Client: This site mixes exposed greasy side chains with many charged ones, so a binder has to cover the first kind while accommodating the second. The target is small ribosomal subunit protein bS20 from Chloroflexota, and the binder is a nanobody.

Target: MPNRKQGNKAARTAERKRLRNRLVRRSVKTLVTKAKSAVDAREESAYQKTKLAISSVDKAVSKGVIHRNKGARLKSLLMRNLGKGQGATG

Starting binder: QVQLQESGGGLVQPGGSLRLSCAASGDMSRVLFAGWYRQAPGHQRELVAVKAGGRSPMYTESVKGRFTISRDNARKMVYLQMNSLKPEDTAVYYCNALYYWRSGGSITVHEYWGQGTQVTVSS

Predicted structure:
Amino acid sequence: MPNRKQGNKAARTAERKRLRNRLVRRSVKTLVTKAKSAVDAREESAYQKTKLAISSVDKAVSKGVIHRNKGARLKSLLMRNLGKGQGATG
Amino acid sequence: QVQLQESGGGLVQPGGSLRLSCAASGDMSRVLFAGWYRQAPGHQRELVAVKAGGRSPMYTESVKGRFTISRDNARKMVYLQMNSLKPEDTAVYYCNALYYWRSGGSITVHEYWGQGTQVTVSS
């Protein structure tokens, strides 16, 4: 048998990284959605959920899972939702 | 880098009033939300009141109708007016603010806490 174990170890490492990155992206999306829903429903936990969502976006950007421009846009959306009185000009 | 400094705590009789003040060293226009938490001995820190943007303030149930949070961005102040105080309100009260900054296409968010001010309500 040729040296497929050496190539297979590198391929398995890359596959684990892709799976982790996909799970991180899904987790970020879930936390952002939960934070938005909590703010819209005026839940007491809304502010803590917003902090968690922002933190998850920052971690995903740091890990290179989400581009920094997308991270900034997600945080801007979270911040805008939290302070939406700014958009209600008379 | 932002500092929050509470004042106005003290000893008061049941039914009395206190006004807590929180002086922020940073620009209040960069605050997503600001609020007050409290911690009594043997208890976890709990939310008391929070104010974000143009949204109505939110209060924990036990203080609704008695406490009022307000902000003065020009003076860099956050206030908590506490009326009809009860022994159960005895705690260390902490000012809290979530700040944000934009730099190089990124947004940085950071939470700051004051050192706390003691409020004691005793007969």

Consultant: All structures and effects on binding here are computed, not measured. Numbering is sequential along each chain, with no antibody scheme. Replacements are always in the binder, and each candidate is compared with the baseline, the best design so far.

Client: Take F33A+Y100W. F33 in CDR1 lies against target Y47, K51 and L82, and Y100 in CDR3 against target M79.

Consultant: The modelled interaction gets stronger, and this becomes the baseline. A33 keeps only target Y47, W100 reaches target M79 and T89, and binder G104 gains a backbone hydrogen bond to target R68. Removing one ring while enlarging another may let the loops settle differently, but neither replacement can take sole credit.

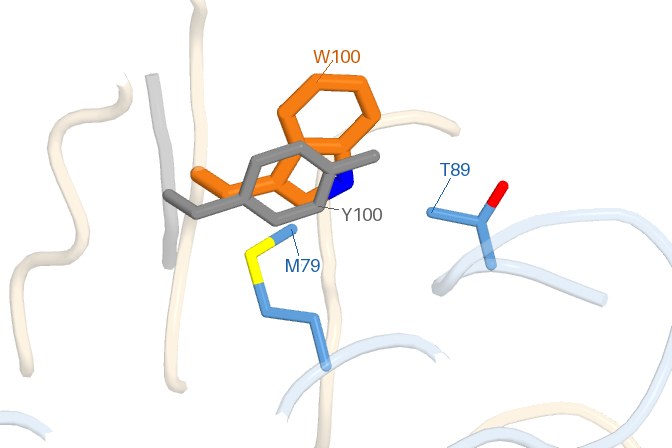
Y100W beside target M79 and T89, with the old side chain gray, the new one orange and target residues blue. The close-ups each come from a single predicted structure, whose polar contacts are dashed; the discussion ignores those that don't recur across predictions.

Client: What about V31P+G54V+S56R? V31 has no steady partner. In CDR2, G54 shares a backbone hydrogen bond with target G83, and S56 grazes target R42.

Consultant: Predicted affinity is about the same, so the baseline stays. V54 keeps the bond and adds packing with target K84, without net benefit. P31 and R56 remain peripheral.

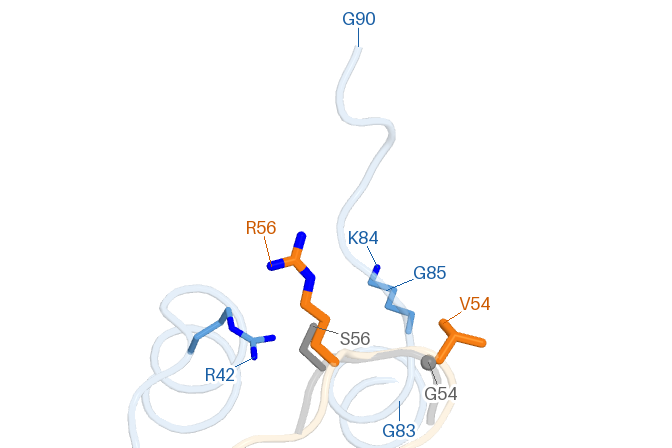
G54V and S56R near target R42, G83 and K84.

Client: And R55E+I107W+V109I? R55 rests on target V39 and K84 and hydrogen-bonds to the target backbone at N81 and L82. In CDR3, I107 contacts target S76 and M79, with a backbone bond to K75, while V109 meets target I54.

Consultant: The modelled interaction gets much weaker, with no reliable placement of the binder. Glutamate looks attractive near the target's positive R42 and K84, but cannot donate arginine's hydrogen bonds. The larger CDR3 side chains may also crowd the interface.

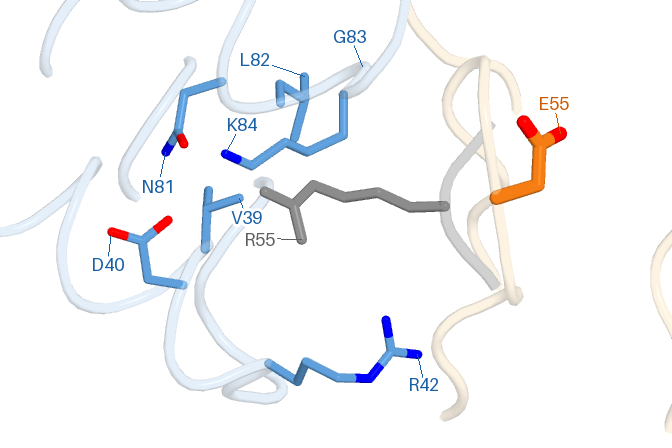
R55E laid onto the baseline pose, near target V39, R42, N81, L82 and K84.

Client: S106G+I107V trims two neighbours. S106 just brushes target A72, and I107 covers target S76 and M79.

Consultant: This is expected to reduce affinity. V107 retains target K75 and M79 but loses S76, plausibly because it is a carbon smaller. G106 still brushes target A72 and may loosen the loop.

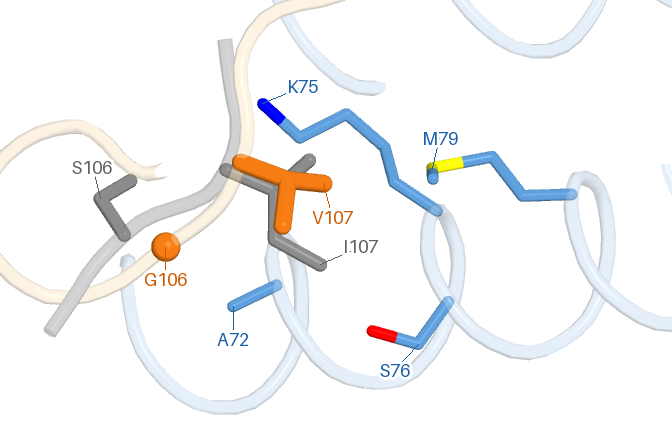
S106G and I107V with target A72, K75, S76 and M79.

Client: How does I107V+V109S fare, changing the residues on target S76, M79 and I54?

Consultant: Predicted affinity falls sharply, and no dependable pose emerges. Shrinking both side chains probably removes too much packing surface from this stretch of CDR3.

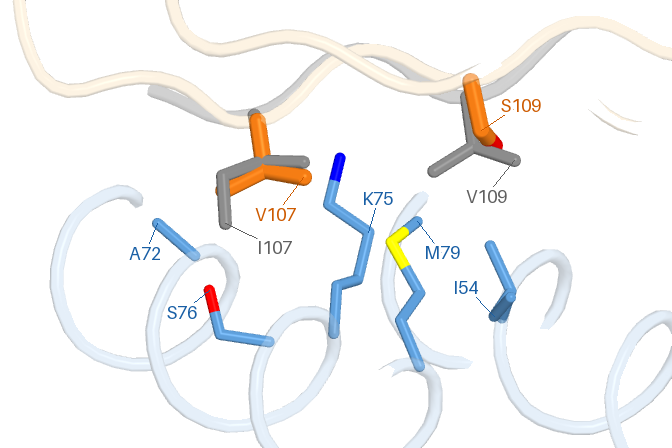
I107V and V109S with target I54, S76 and M79.

Client: G54L+I107F enlarges the glycine bonded to target G83 and the isoleucine on target S76 and M79.

Consultant: The modelled interaction gets weaker. Both backbone bonds survive, but F107 loses target S76. New contacts from binder L47, R55 and M58 to target E44, N81 and R42, respectively, do not compensate. A flat ring may fit this helix less well than isoleucine.

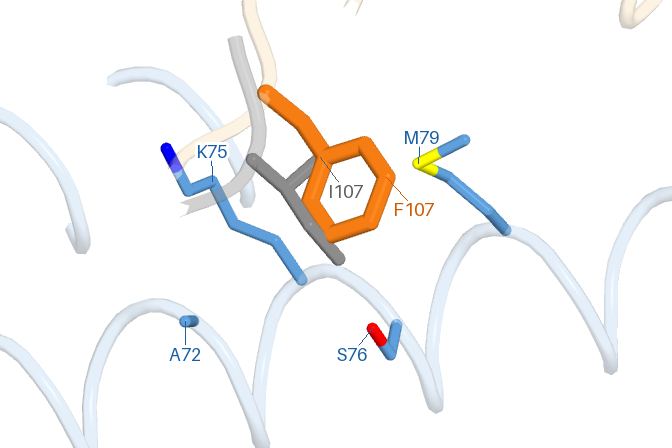
I107F beside target K75, S76 and M79.

Client: Consider A33N+E111Q. A33 touches target Y47, and E111 in CDR3 forms a salt bridge with target K51.

Consultant: It is expected to reduce affinity greatly, and the pose becomes uncertain. Glutamine lacks the charge for that bridge, while asparagine brings a polar amide to an aromatic contact. Either could be responsible.

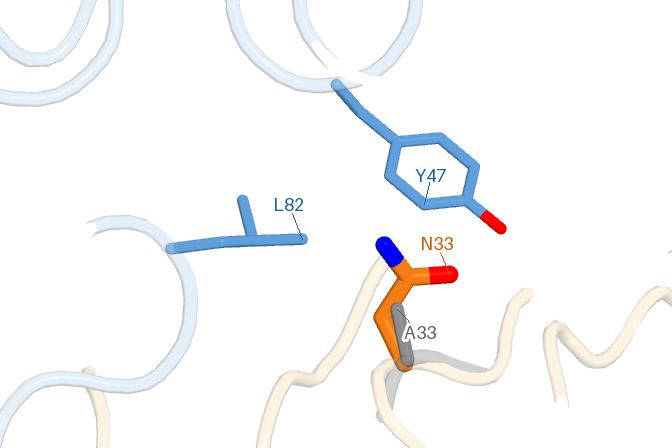
A33N laid onto the baseline pose, near target Y47 and L82.

Client: What of S56L+L98F? S56 skims target R42, and L98 in CDR3 sits against target Y47.

Consultant: The modelled interaction gets far weaker, leaving no trustworthy contacts to read. Phenylalanine may be too bulky for the space beside the target's tyrosine.

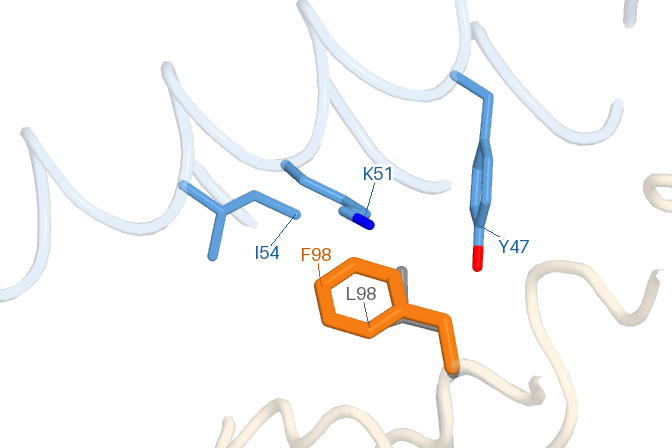
L98F with target Y47, K51 and I54.

Client: In S29D+S56F+I107T, the serines only graze target T89 and R42, respectively, while I107 lies on target S76 and M79.

Consultant: A large loss of affinity is predicted, without a settled pose. Threonine is smaller and more polar than isoleucine, which probably suits this patch poorly, though the other replacements may contribute.

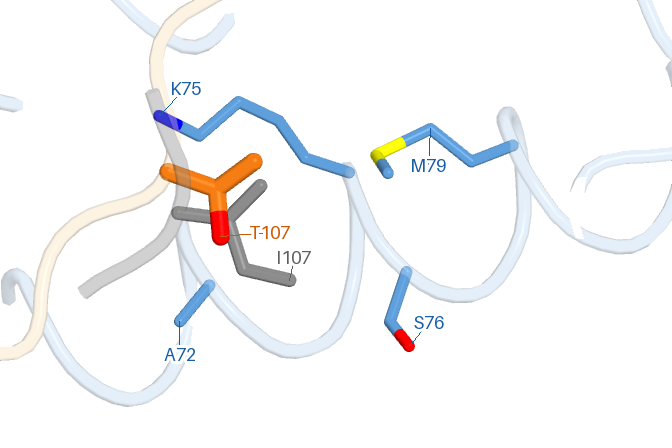
I107T beside target A72, S76 and M79.

Client: And M58W+V109Y+E111Q? M58 in CDR2 lightly touches target E43 and A46, V109 meets target I54, and E111 pairs with target K51.

Consultant: The modelled interaction gets much weaker, and the binder cannot be placed with confidence. Two big rings may cause crowding just as the charge pair is removed.

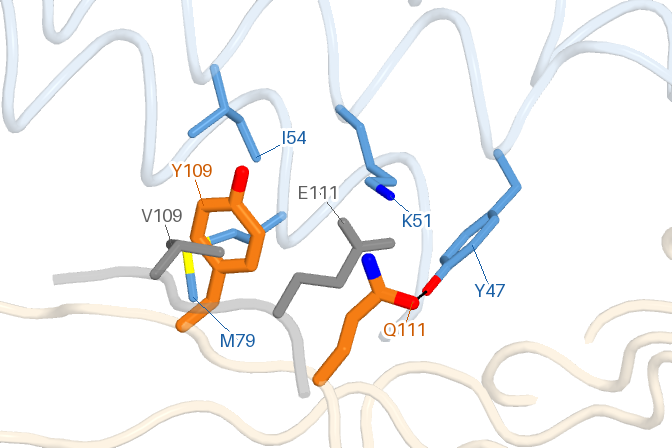
V109Y and E111Q with target K51 and I54.

Client: Y59L+L98F changes a CDR2 tyrosine at the edge of target E44, along with the leucine on target Y47.

Consultant: Expected affinity drops steeply, with no reliable pose. Both candidates containing L98F behave this way, which strengthens the suspicion of crowding without isolating it.

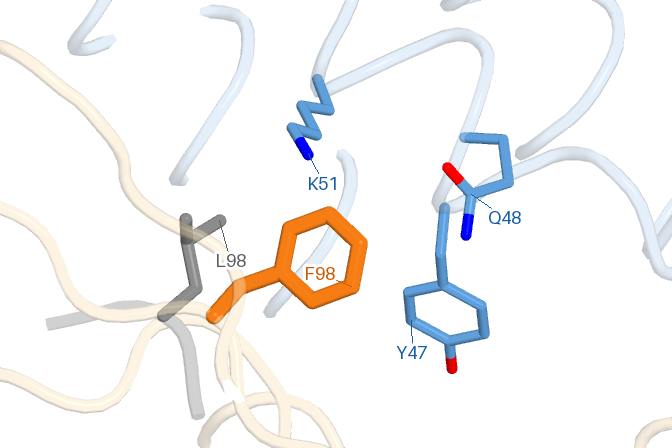
L98F near target Y47, Q48 and K51.

Client: What does V50T+S56T do? V50 in CDR2 contacts target Y47, and S56 grazes target R42.

Consultant: It is expected to reduce affinity. Both contacts persist, but binder G104 loses its bond to target R68. Threonine has valine's shape, so the cost may come from placing a hydroxyl against the ring.

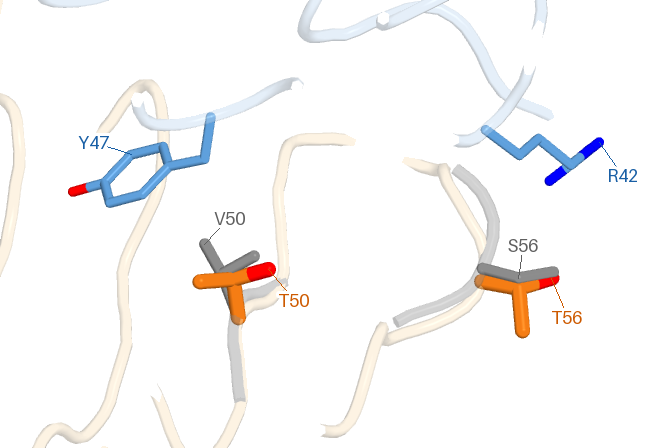
V50T and S56T with target Y47 and R42.

Client: Take L32M+S56N+L98E. L32 in CDR1 lies against target M79 and L82, S56 near target R42, and L98 against target Y47.

Consultant: The modelled interaction gets far weaker, and its geometry is unresolved. Burying glutamate's charge in place of leucine is a likely cause, though it is not tested alone.

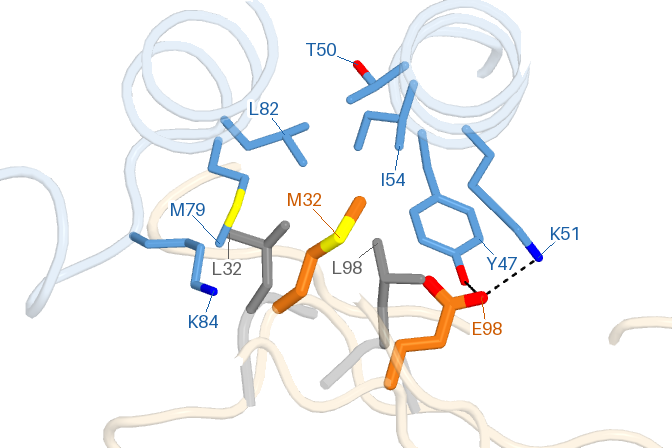
L32M and L98E with target Y47, K51, M79 and L82.

Client: How about R55W+M58K? R55 bonds to the target backbone at N81 and L82, while M58 skims target E43 and A46.

Consultant: This is expected to reduce affinity severely, with no convincing pose. Tryptophan probably cannot reproduce arginine's flexible reach and hydrogen bonding, and lysine's share is unknown.

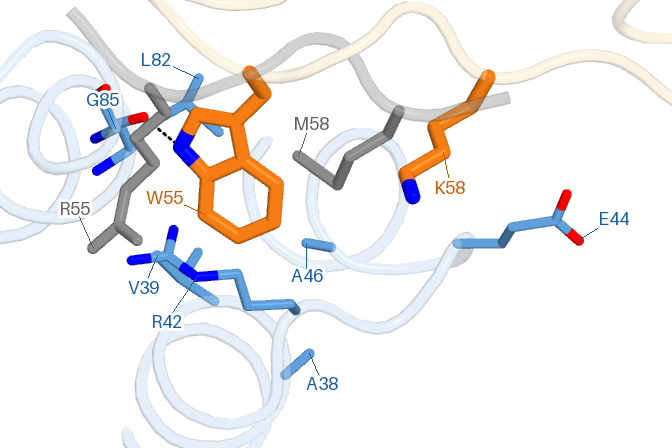
R55W and M58K near target V39, E44, A46 and L82.

Client: In V31F+G104D, V31 has no lasting contact, and G104 in CDR3 bonds through its backbone to target R68.

Consultant: The modelled interaction gets weaker. D104 keeps that bond without forming a salt bridge, and F31 finds no partner. The contacts do not explain the loss.

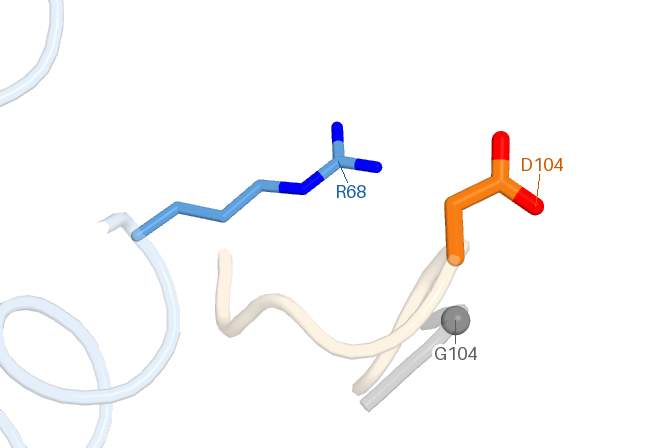
G104D beside target R68.

Client: And Y59F+S106D? Y59 and S106 make only glancing contact with target E44 and A72, respectively.

Consultant: This is expected to enhance affinity, and both replacements enter the baseline. D106 forms a salt bridge with target R68, which loses its bond to binder G104, while F59 still grazes target E44. The new charge pair is the plausible reason, although F59 may contribute.

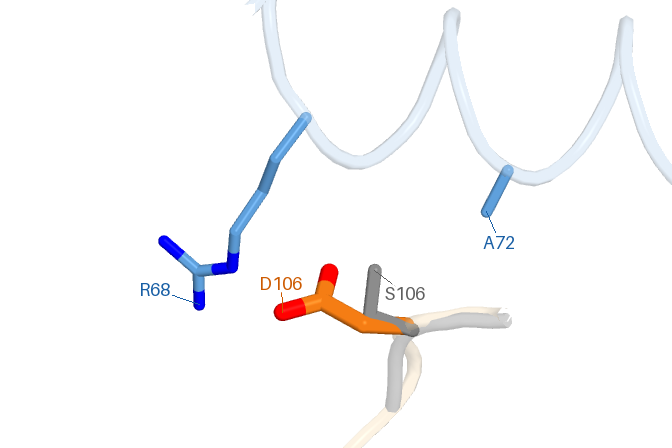
S106D with target R68 and A72.

Client: What about L32V+G54S+W100Y? L32 touches target M79 and L82, G54 bonds to target G83, and W100 rests on target M79.

Consultant: The modelled interaction gets stronger, making this the baseline. S54 keeps its bond and adds another to the backbone of target G85. V32 and the restored Y100 both contact target M79, and binder R55 and D106 gain packing with target G83 and R68, respectively. Serine's small polar side chain may suit the exposed loop backbone, but the three effects cannot be separated.

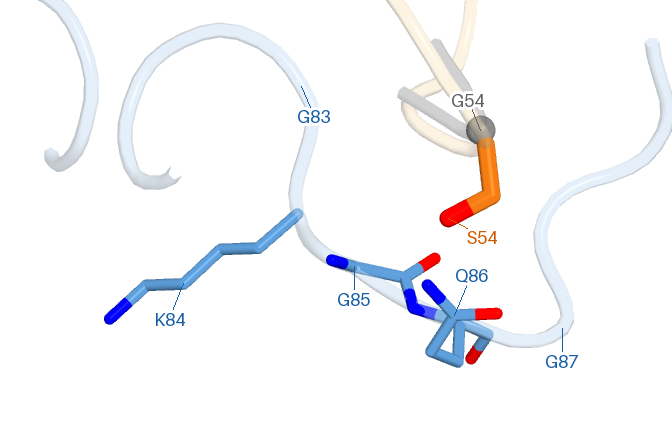
G54S beside target G83, K84 and G85.

Client: S56N+V109T alters the serine skimming target R42 and the valine on target I54.

Consultant: Predicted affinity is essentially unchanged, and the baseline stays. Both contacts remain, though binder D106 loses its packing with target R68. Threonine may preserve enough of valine's branched shape.

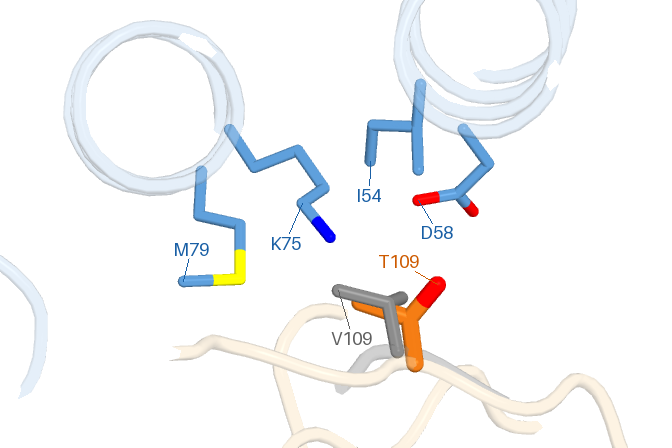
V109T with target I54, D58, K75 and M79.

Client: And S56N+H110K? S56 grazes target R42, while H110 in CDR3 has no steady partner.

Consultant: The modelled interaction gets much weaker. Neither new residue holds a contact. Target M79 loses binder I107 and meets binder L98 and V109 instead, I107 leans on target K75, and binder E61 loses its backbone bond to target E44. Since S56N appears in a neutral candidate, suspicion falls on H110K, perhaps acting through loop shape.

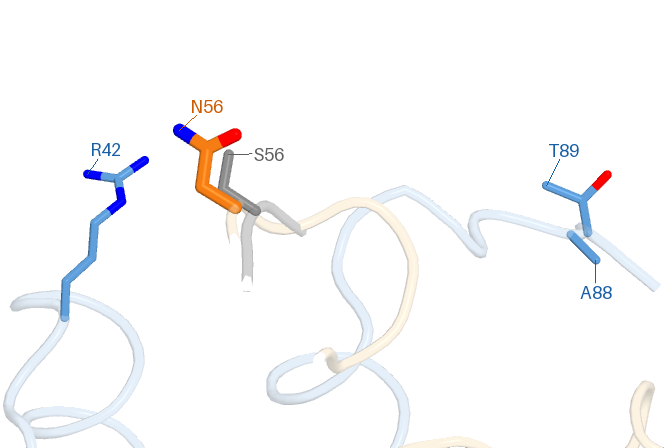
S56N near target R42, A88 and T89.

Client: Which design comes out best overall?

Consultant: It carries L32V+F33A+G54S+Y59F+S106D. Its modelled interaction is much stronger than the starting binder's, and its interface is confidently predicted.

Final binder: QVQLQESGGGLVQPGGSLRLSCAASGDMSRVVAAGWYRQAPGHQRELVAVKAGSRSPMFTESVKGRFTISRDNARKMVYLQMNSLKPEDTAVYYCNALYYWRSGGDITVHEYWGQGTQVTVSS

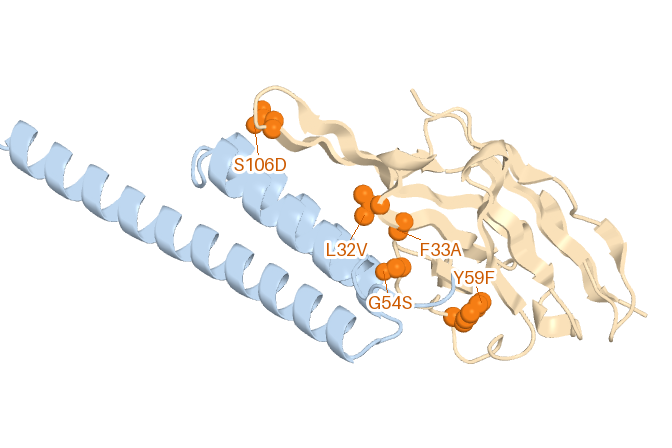
The final complex, with the target pale blue, the binder pale orange and side chains that differ from the start as orange spheres.

Client: So what does this target want from a binder?

Consultant: The predictions favor closely fitted nonpolar side chains at the centre: binder A33, V50 and L98 around target Y47, and binder V32 and I107, with the ring of Y100, around target M79. Every candidate replacing L98 or I107 loses predicted affinity, though always alongside other changes. Against target I54, they favor a small branched residue at binder position 109.

Around that centre, they favor well-placed polar partners. Binder D106 and E111 pair with target R68 and K51. Binder S54 and R55 bond to the target backbone between N81 and G85, and R55 also bridges to target D40 in the final model. The framework helps too, with binder Y37 meeting target Y47 and K51, and binder T60 and E61 bonding to target E44.

The predictions argue against large rings at binder positions 98, 107 and 109, added polarity at the nonpolar contacts with target Y47, and giving up binder R55 or E111. Even a residue with no steady contact, such as binder H110, may not be free to change.